Mutating a nanobody against a Streptomyces RelE/ParE family toxin

The target was a type II toxin-antitoxin system RelE/ParE family toxin from Streptomyces.

Target sequence: MTLTPHFTPAARHHLGSLPRPSAMRVLAALTAVAEDPSAPHPDTVNIGTTPGLFRLRVEGQRLACLVRGGELLVLAARAADRR

Starting nanobody, numbered sequentially rather than by an antibody scheme: QVQLQESGGGLVQAGGSLRLSCTTSGRISSDYDLSWFRQAPGEEREFVGAIRLSDGKTYYADSVKGRFTISRDNAKNTFYLQMNSLKTEDTAVYYCAARGRIDSPSSTGRDYWGQGTQVTVSS

This is the structural model for those sequences.
Amino acid sequence: MTLTPHFTPAARHHLGSLPRPSAMRVLAALTAVAEDPSAPHPDTVNIGTTPGLFRLRVEGQRLACLVRGGELLVLAARAADRR
Amino acid sequence: QVQLQESGGGLVQAGGSLRLSCTTSGRISSDYDLSWFRQAPGEEREFVGAIRLSDGKTYYADSVKGRFTISRDNAKNTFYLQMNSLKTEDTAVYYCAARGRIDSPSSTGRDYWGQGTQVTVSS
Repeated sequence: MTLTPHFTPAARHHLGSLPRPSAMRVLAALTAVAEDPSAPHPDTVNIGTTPGLFRLRVEGQRLACLVRGGELLVLAARAADRR
Repeated sequence: QVQLQESGGGLVQAGGSLRLSCTTSGRISSDYDLSWFRQAPGEEREFVGAIRLSDGKTYYADSVKGRFTISRDNAKNTFYLQMNSLKTEDTAVYYCAARGRIDSPSSTGRDYWGQGTQVTVSS
């Protein structure tokens, strides 16, 4: 089942602030999750006890994501650390 | 609550073989994948491979493809990593994990990790 990605305004703004090559690699990672969400995705970590809520780590960014109703919601994005 | 325990690590010469085992404390839901990761000193944990429990499909990192094989024995609640043609760069602590699928509506979202087993490949 292929998911449809959606971004909150905050997540979109943060991703727009990244260098273009980094933003493209982040988008590619999100696309890979959306195209085959049942596959093992080693860059994801489930968060708490909420079904479908996970964190994706890519290009030094952490993305809070939620799978719900055929959608991949990108709720927030931020740098993973100070480097 | 799920507990995982790795075994089978040790010292082996380059070109040799070793089989790691991961025993789970009980049956793991088909909503999970069973995975192997490894971590060398001073490096980030690296994905090695996984088996998706719903259909048995296996996945491998490019660095191990063709050399490592994941298999499972459901009767023993055990899955394996067969490592062949070992190289010195395969030296690491190997971890097994049970990780919930991100698309499962019934998943609690909790991941479970073993304590790790050392594999040392000498030249």

Every structure and binding outcome here came from prediction, not measurement.

Round 1. The mutations I102V and S104Q fell in the binder's CDR3 loop, where I102 rested on target P37 and F54, and S104 grazed target P51 and G52. The variant was predicted to keep about the affinity of the starting design, which remained the template for further mutations. V102 retained both partners and added target T44, while Q104 made no lasting contact. A smaller branched side chain apparently served this hydrophobic patch about equally well.

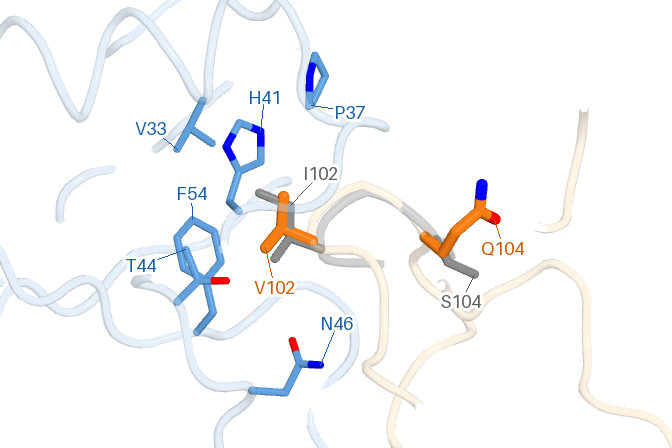
I102V and S104Q near target P37, T44 and F54, with old side chains gray, new ones orange and target residues blue. Dashes in these pictures mark polar contacts in a single prediction; only those that persist from model to model count as bonds in the text.

Round 2. D33I replaced an aspartate in the binder's CDR1 that lay against target P40. This mutation tended to improve predicted binding, and it entered the template. I33 covered both A39 and P40 of the target, and binder I102 gained contacts with target H41, T44 and V67. Alanine and proline side chains offer a charge nothing to pair with, so a nonpolar neighbor probably suited them better.

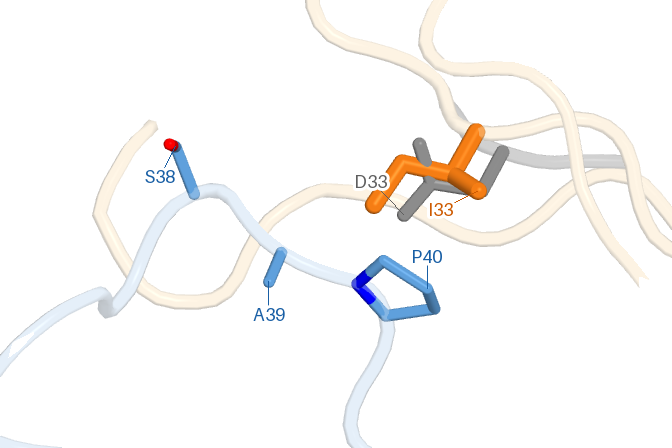
D33I beside target S38, A39 and P40.

Round 3. I33D restored the aspartate where isoleucine had covered target A39 and P40, and R101G removed a CDR3 side chain that leaned on target S38. When both were applied, modelled binding weakened greatly, and the template stood. D33 reached only P40, and G101 had no stable contact. Undoing the earlier gain presumably cost something, and glycine may also have loosened the loop.

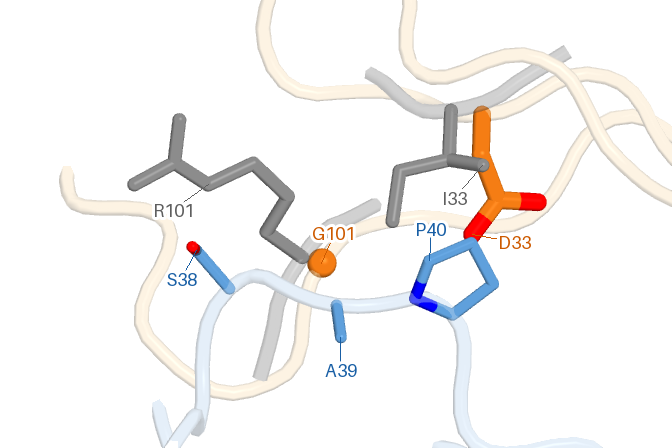
I33D and R101G with target S38, A39 and P40.

Round 4. R52N and Y59A shortened two residues in the binder's CDR2: R52 touched and hydrogen-bonded to target S38, and Y59 lay over target A39 and P40. Relative to the template, predicted binding deteriorated sharply, and the pair was dropped. The complex could not be modelled reliably, leaving the new contacts unknown. Losing a long hydrogen-bond donor and an aromatic surface together was a plausible cause.

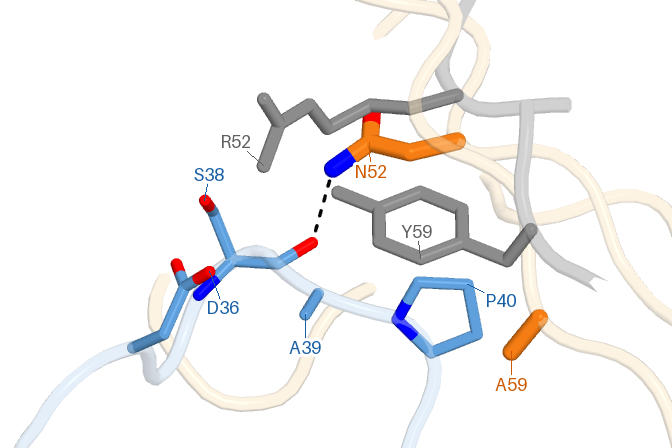
R52N and Y59A with target D36, S38, A39 and P40.

Round 5. R52S again shortened the binder's partner for target S38, while G109T added a side chain where CDR3 brushed target N46, G48 and T49. Against the template, the pair lost on predicted binding and was set aside. T109 met target G48 and hydrogen-bonded to its backbone, but S52 held no consistent contact. Binder I102 also lost target V67, and binder D111 its hydrogen bond to target N46. The new bond apparently could not repay these losses.

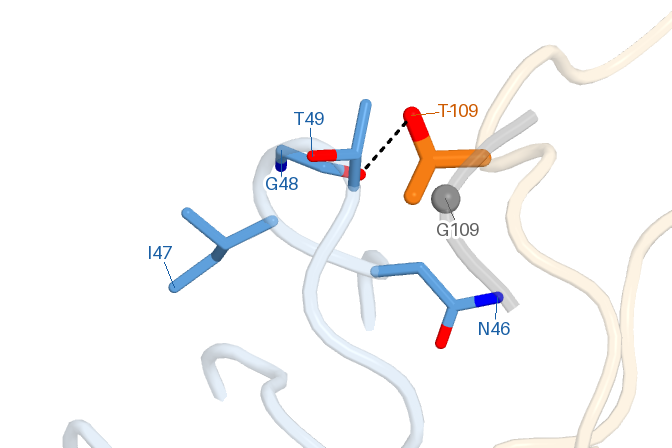
G109T beside target N46, G48 and T49.

Round 6. R101L put leucine in place of the CDR3 arginine resting on target S38. The variant was predicted to lose a great deal of affinity and was not kept. L101 still touched S38, although binder D103 no longer lay against that serine. So modest a change in contacts did not explain the size of the loss.

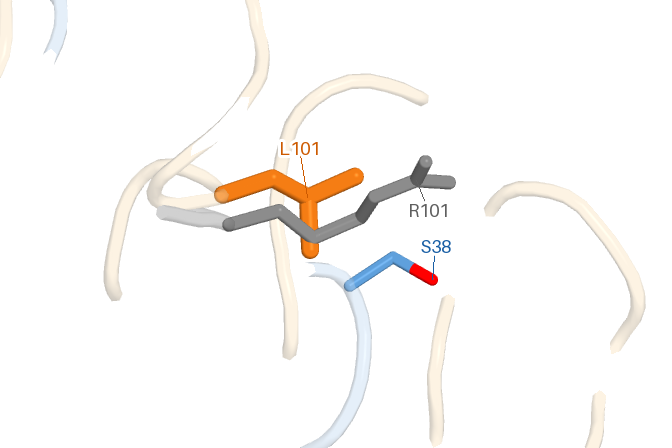
R101L next to target S38.

Round 7. I33V trimmed the binder residue covering target A39 and P40, and R52K exchanged the arginine bonded to target S38 for lysine. Together they tended to worsen computed binding, so neither was retained. K52 kept a hydrogen bond to S38, but V33 no longer reached A39, and binder D111 lost its bond to target N46. Reduced nonpolar coverage or lysine's less extensive hydrogen bonding could have been responsible.

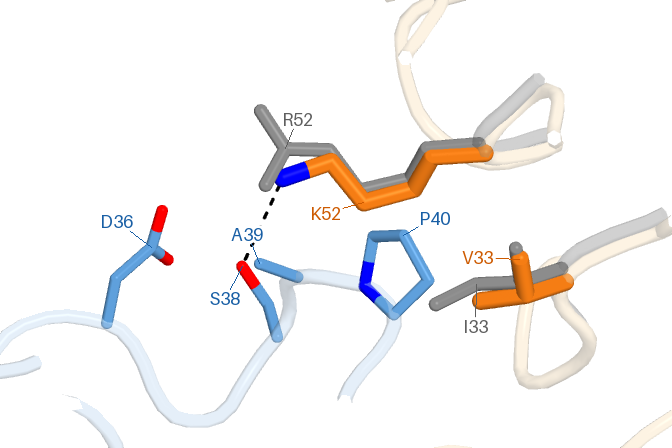
R52K and I33V with target D36, S38, A39 and P40.

Round 8. R52F placed an aromatic ring where the binder's arginine had hydrogen-bonded to target S38. When it was applied, predicted binding weakened severely, and the template stayed as it was. No trustworthy placement of the binder emerged. This single mutation showed that position 52 mattered in its own right, probably because the target's polar S38 and nearby D36 favored a hydrogen-bond donor, which a phenyl ring lacks.

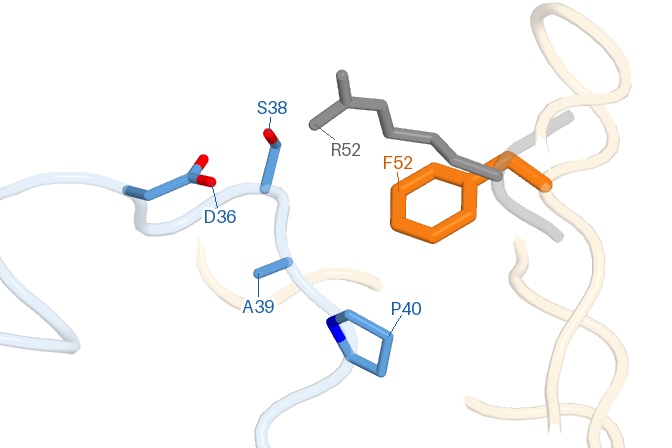
R52F near target D36, S38, A39 and P40.

Round 9. I102M and T108V altered CDR3, where I102 sat against target H41, T44, F54 and V67, and T108 skimmed target T50. Relative to the template, predicted binding persisted essentially unchanged, and neither mutation was adopted. M102 touched target P37, H41, T44 and F54 and formed a backbone-to-backbone hydrogen bond with P37, while V108 had no regular partner. As in the first round, the patch seemed tolerant of different aliphatic shapes.

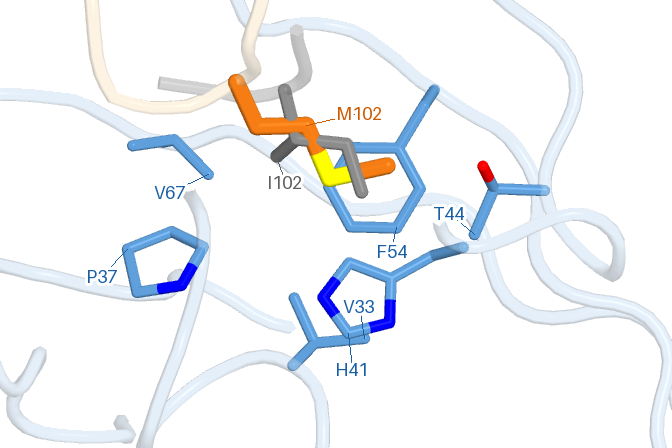
I102M among target P37, H41, T44, F54 and V67.

Round 10. I33W brought a much larger side chain to the CDR1 position over target A39 and P40. Against the template, it was expected to lose on binding, so isoleucine stayed. W33 kept both contacts, reached target S38 and hydrogen-bonded to its backbone, yet binder I102 came away from target H41, T44 and V67. The bulky ring may have gained its local contacts by disturbing how CDR3 sat.

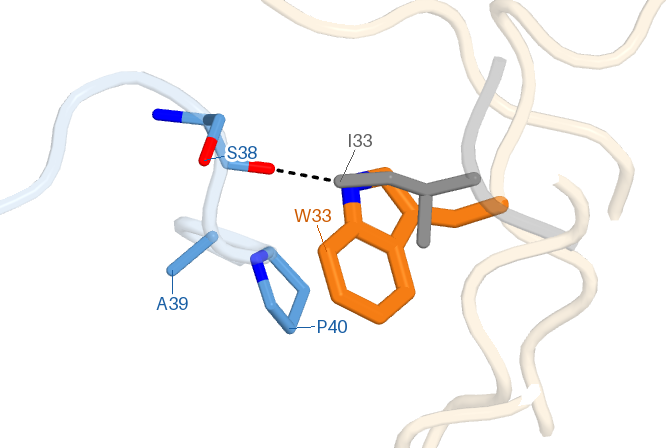
I33W beside target S38, A39 and P40.

Round 11. R101V substituted a short, branched residue for the binder arginine that leaned on target S38. The variant was predicted to keep roughly the template's affinity and was not carried forward. V101 still touched S38. Binder R99 gained hydrogen bonds to target N46 and the backbone of P40 and H41, while binder D111 lost its bond to N46. A positive charge at 101 therefore seemed dispensable, perhaps because R99 compensated here.

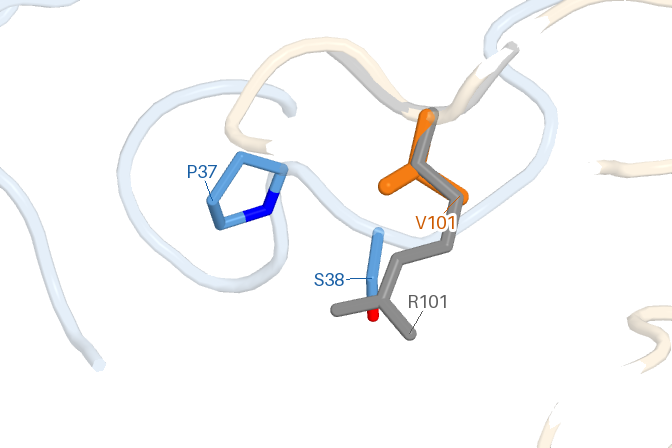
R101V near target P37 and S38.

Round 12. R52H changed the CDR2 partner of target S38, and T108N changed a CDR3 residue in slight contact with target T50. This pair tended to worsen modelled binding and was discarded. H52 touched S38 and bonded to its backbone, N108 only grazed target G48 and T49, and binder I102 lost target H41 and T44. Histidine, shorter and usually neutral, was probably an incomplete substitute for arginine, though T108N could have contributed.

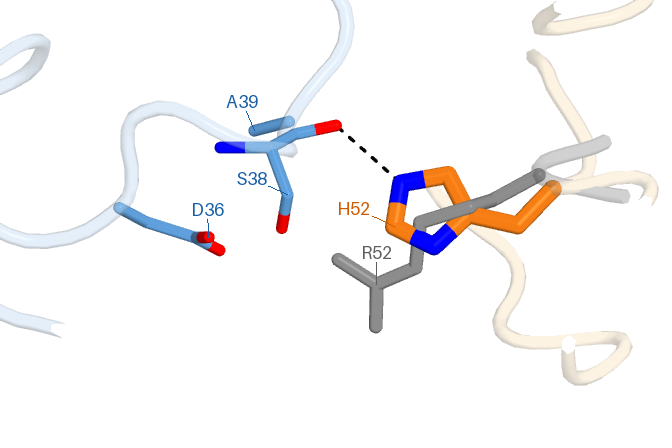
R52H with target D36, S38 and A39.

Round 13. Y59L replaced the CDR2 ring lying across target A39 and P40, and P105V replaced a CDR3 proline resting on target P51. When they were applied, the interaction was expected to weaken, so the template was retained. L59 reached only P40, and V105 scarcely met P51. Packing thinned at both sites, and either could have accounted for the loss.

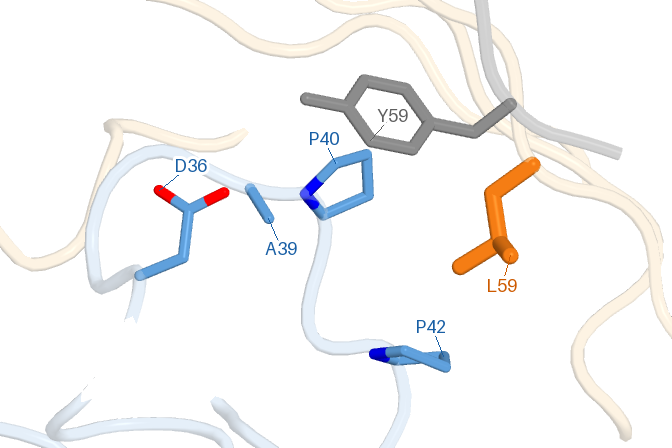
Y59L near target A39, P40 and P42.

Round 14. R101Y introduced an aromatic residue where the binder's arginine met target S38. Relative to the template, computed binding deteriorated, and arginine stayed. Y101 kept that contact and binder R99 gained a bond to the backbone of target H41, but binder D103 no longer rested on S38 and binder D111 lost its bond to target N46. Leucine had cost D103 the same contact whereas valine had not, suggesting that position 101 acted partly through its loop neighbors.

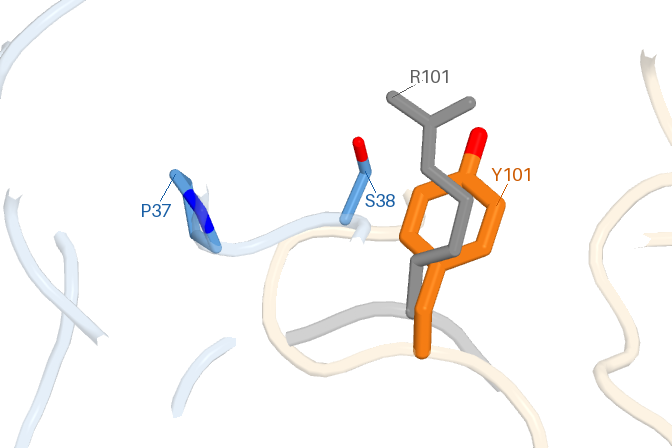
R101Y near target P37 and S38.

Round 15. R52K and Y59K put lysines at the CDR2 positions that bonded to target S38 and covered target A39 and P40, respectively. Against the template, the pair came out behind on predicted binding and was dropped. K52 still bonded to S38, while K59 touched P40 and bonded to its backbone but left A39. A flexible chain may have replaced the flat ring poorly, although R52K had also appeared in an earlier loss.

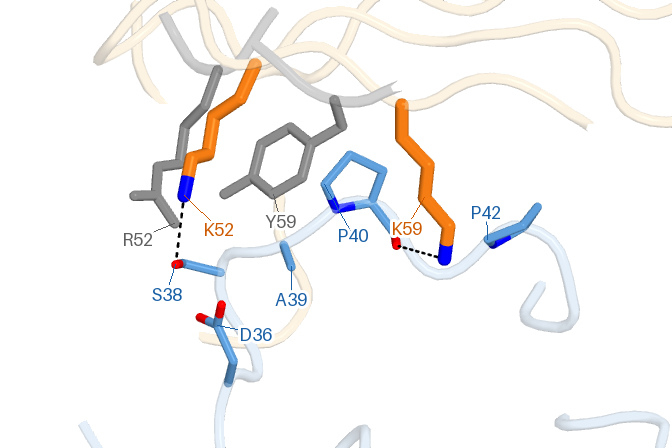
R52K and Y59K with target D36, S38, A39 and P40.

Round 16. Y59H put a smaller, more polar ring in the binder position over target A39 and P40, and D103L removed a CDR3 charge lying against target P37 and S38. The variant was predicted to lose much of its affinity and was abandoned. Its bound arrangement was too uncertain for contacts to explain the result, and neither mutation could be blamed alone.

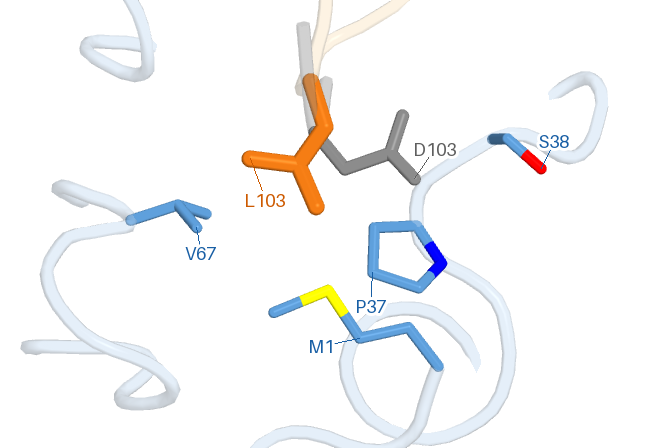
D103L near target M1, P37, S38 and V67.

Round 17. D31N and D103Q neutralized two binder aspartates: D31 in CDR1 had no persistent target contact, and D103 lay against target P37 and S38. The pair tended to improve predicted binding, and both joined the template. N31 stayed out of contact, while Q103 settled on target V67. The backbone of binder R101 bonded to target N46, and binder I102 gained packing and a backbone-to-backbone bond with target G52. I102 lost target T44, and binder D111 its bond to N46. CDR3 had seemingly found a better seat, though neither mutation was tested alone.

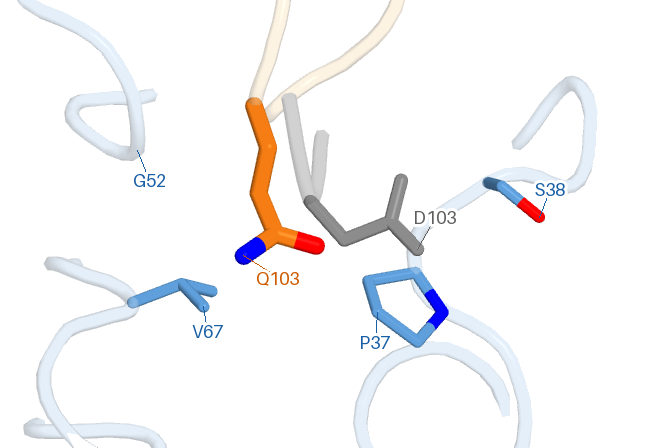
D103Q with target P37, S38, G52 and V67.

Round 18. R99S shortened the CDR3 arginine that hydrogen-bonded to the backbone of target T44. When it was applied, modelled binding weakened greatly, so R99 was kept. S99 merely brushed target N46. Binder R52 lost its bond to the target S38 backbone, binder R101 its bond to N46, and binder I102 its packing on target G52. New contacts made by binder I102 and Q103 did not compensate, suggesting that the long arginine helped position the wider interface.

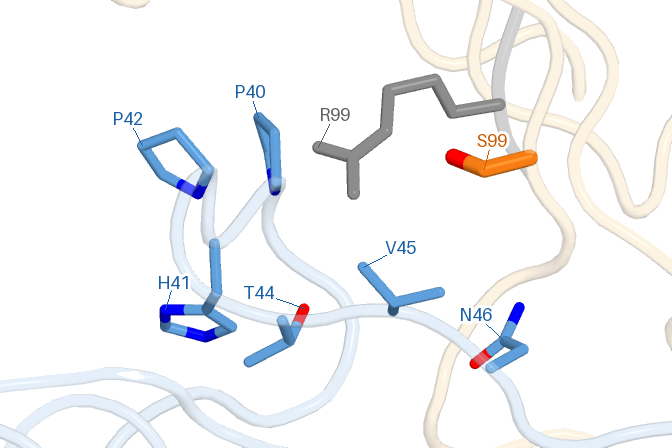
R99S near target P40, H41, T44 and N46.

Round 19. R110K and D111T changed the far end of CDR3, where R110 had no sustained target contact and D111 lightly touched target V45. Relative to the template, predicted binding improved, and both were adopted. Neither new residue held onto the target. However, binder R99 gained bonds to the backbone of target P40 and H41, and binder R52 settled against target S38, while binder I102 lost target V67. The benefit was probably indirect; removing a nearby negative charge may have freed R99, but the two mutations were not separated.

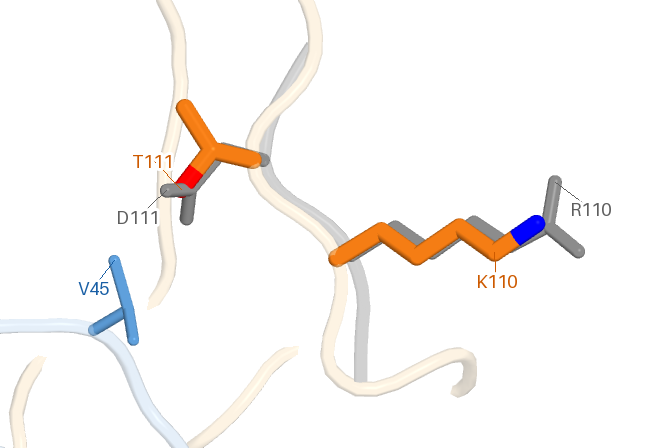
D111T and R110K with target V45.

The best design overall came from round 19. It carried D31N, D33I, D103Q, R110K and D111T, and was predicted to bind far better than the starting nanobody, with a confidently modelled interface.

Final sequence: QVQLQESGGGLVQAGGSLRLSCTTSGRISSNYILSWFRQAPGEEREFVGAIRLSDGKTYYADSVKGRFTISRDNAKNTFYLQMNSLKTEDTAVYYCAARGRIQSPSSTGKTYWGQGTQVTVSS

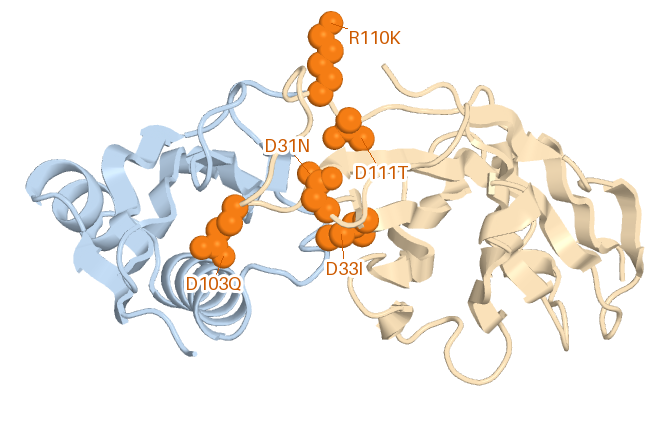
The final complex, with the target pale blue, the binder pale orange and side chains that differ from the start as orange spheres.

The predictions favored a binder that covered the target's A39, P40 and P42 with nonpolar surface. In the final model, binder I33, A50 and Y59 and framework F37 and F47 did this work. Isoleucine suited position 33 better than aspartate or tryptophan. Every variant lacking Y59 fared worse, although each carried a second mutation.

They also favored arginines at binder positions 52 and 99, whose reach and multiple donors suited the polar groups around that surface. R52 formed a salt bridge with target D36 and hydrogen bonds with S38, while R99 bonded to target T44, N46 and the backbone of P40 and H41. Elsewhere in CDR3, position 101 accepted arginine or valine, and position 102 accepted isoleucine, valine or methionine against target F54. The best design placed neutral Q103 against target P37 and V67, and kept P105 against target N46, T49 and P51.

The predictions argued against replacing binder R52 or R99, putting leucine or tyrosine at 101, or overfilling position 33. Every improvement removed at least one binder aspartate, hinting that less negative charge was preferred, though only D33I tested this alone. An added hydrogen bond was not enough by itself: the favored designs kept both the nonpolar cover over target P40 and the two arginines beside it.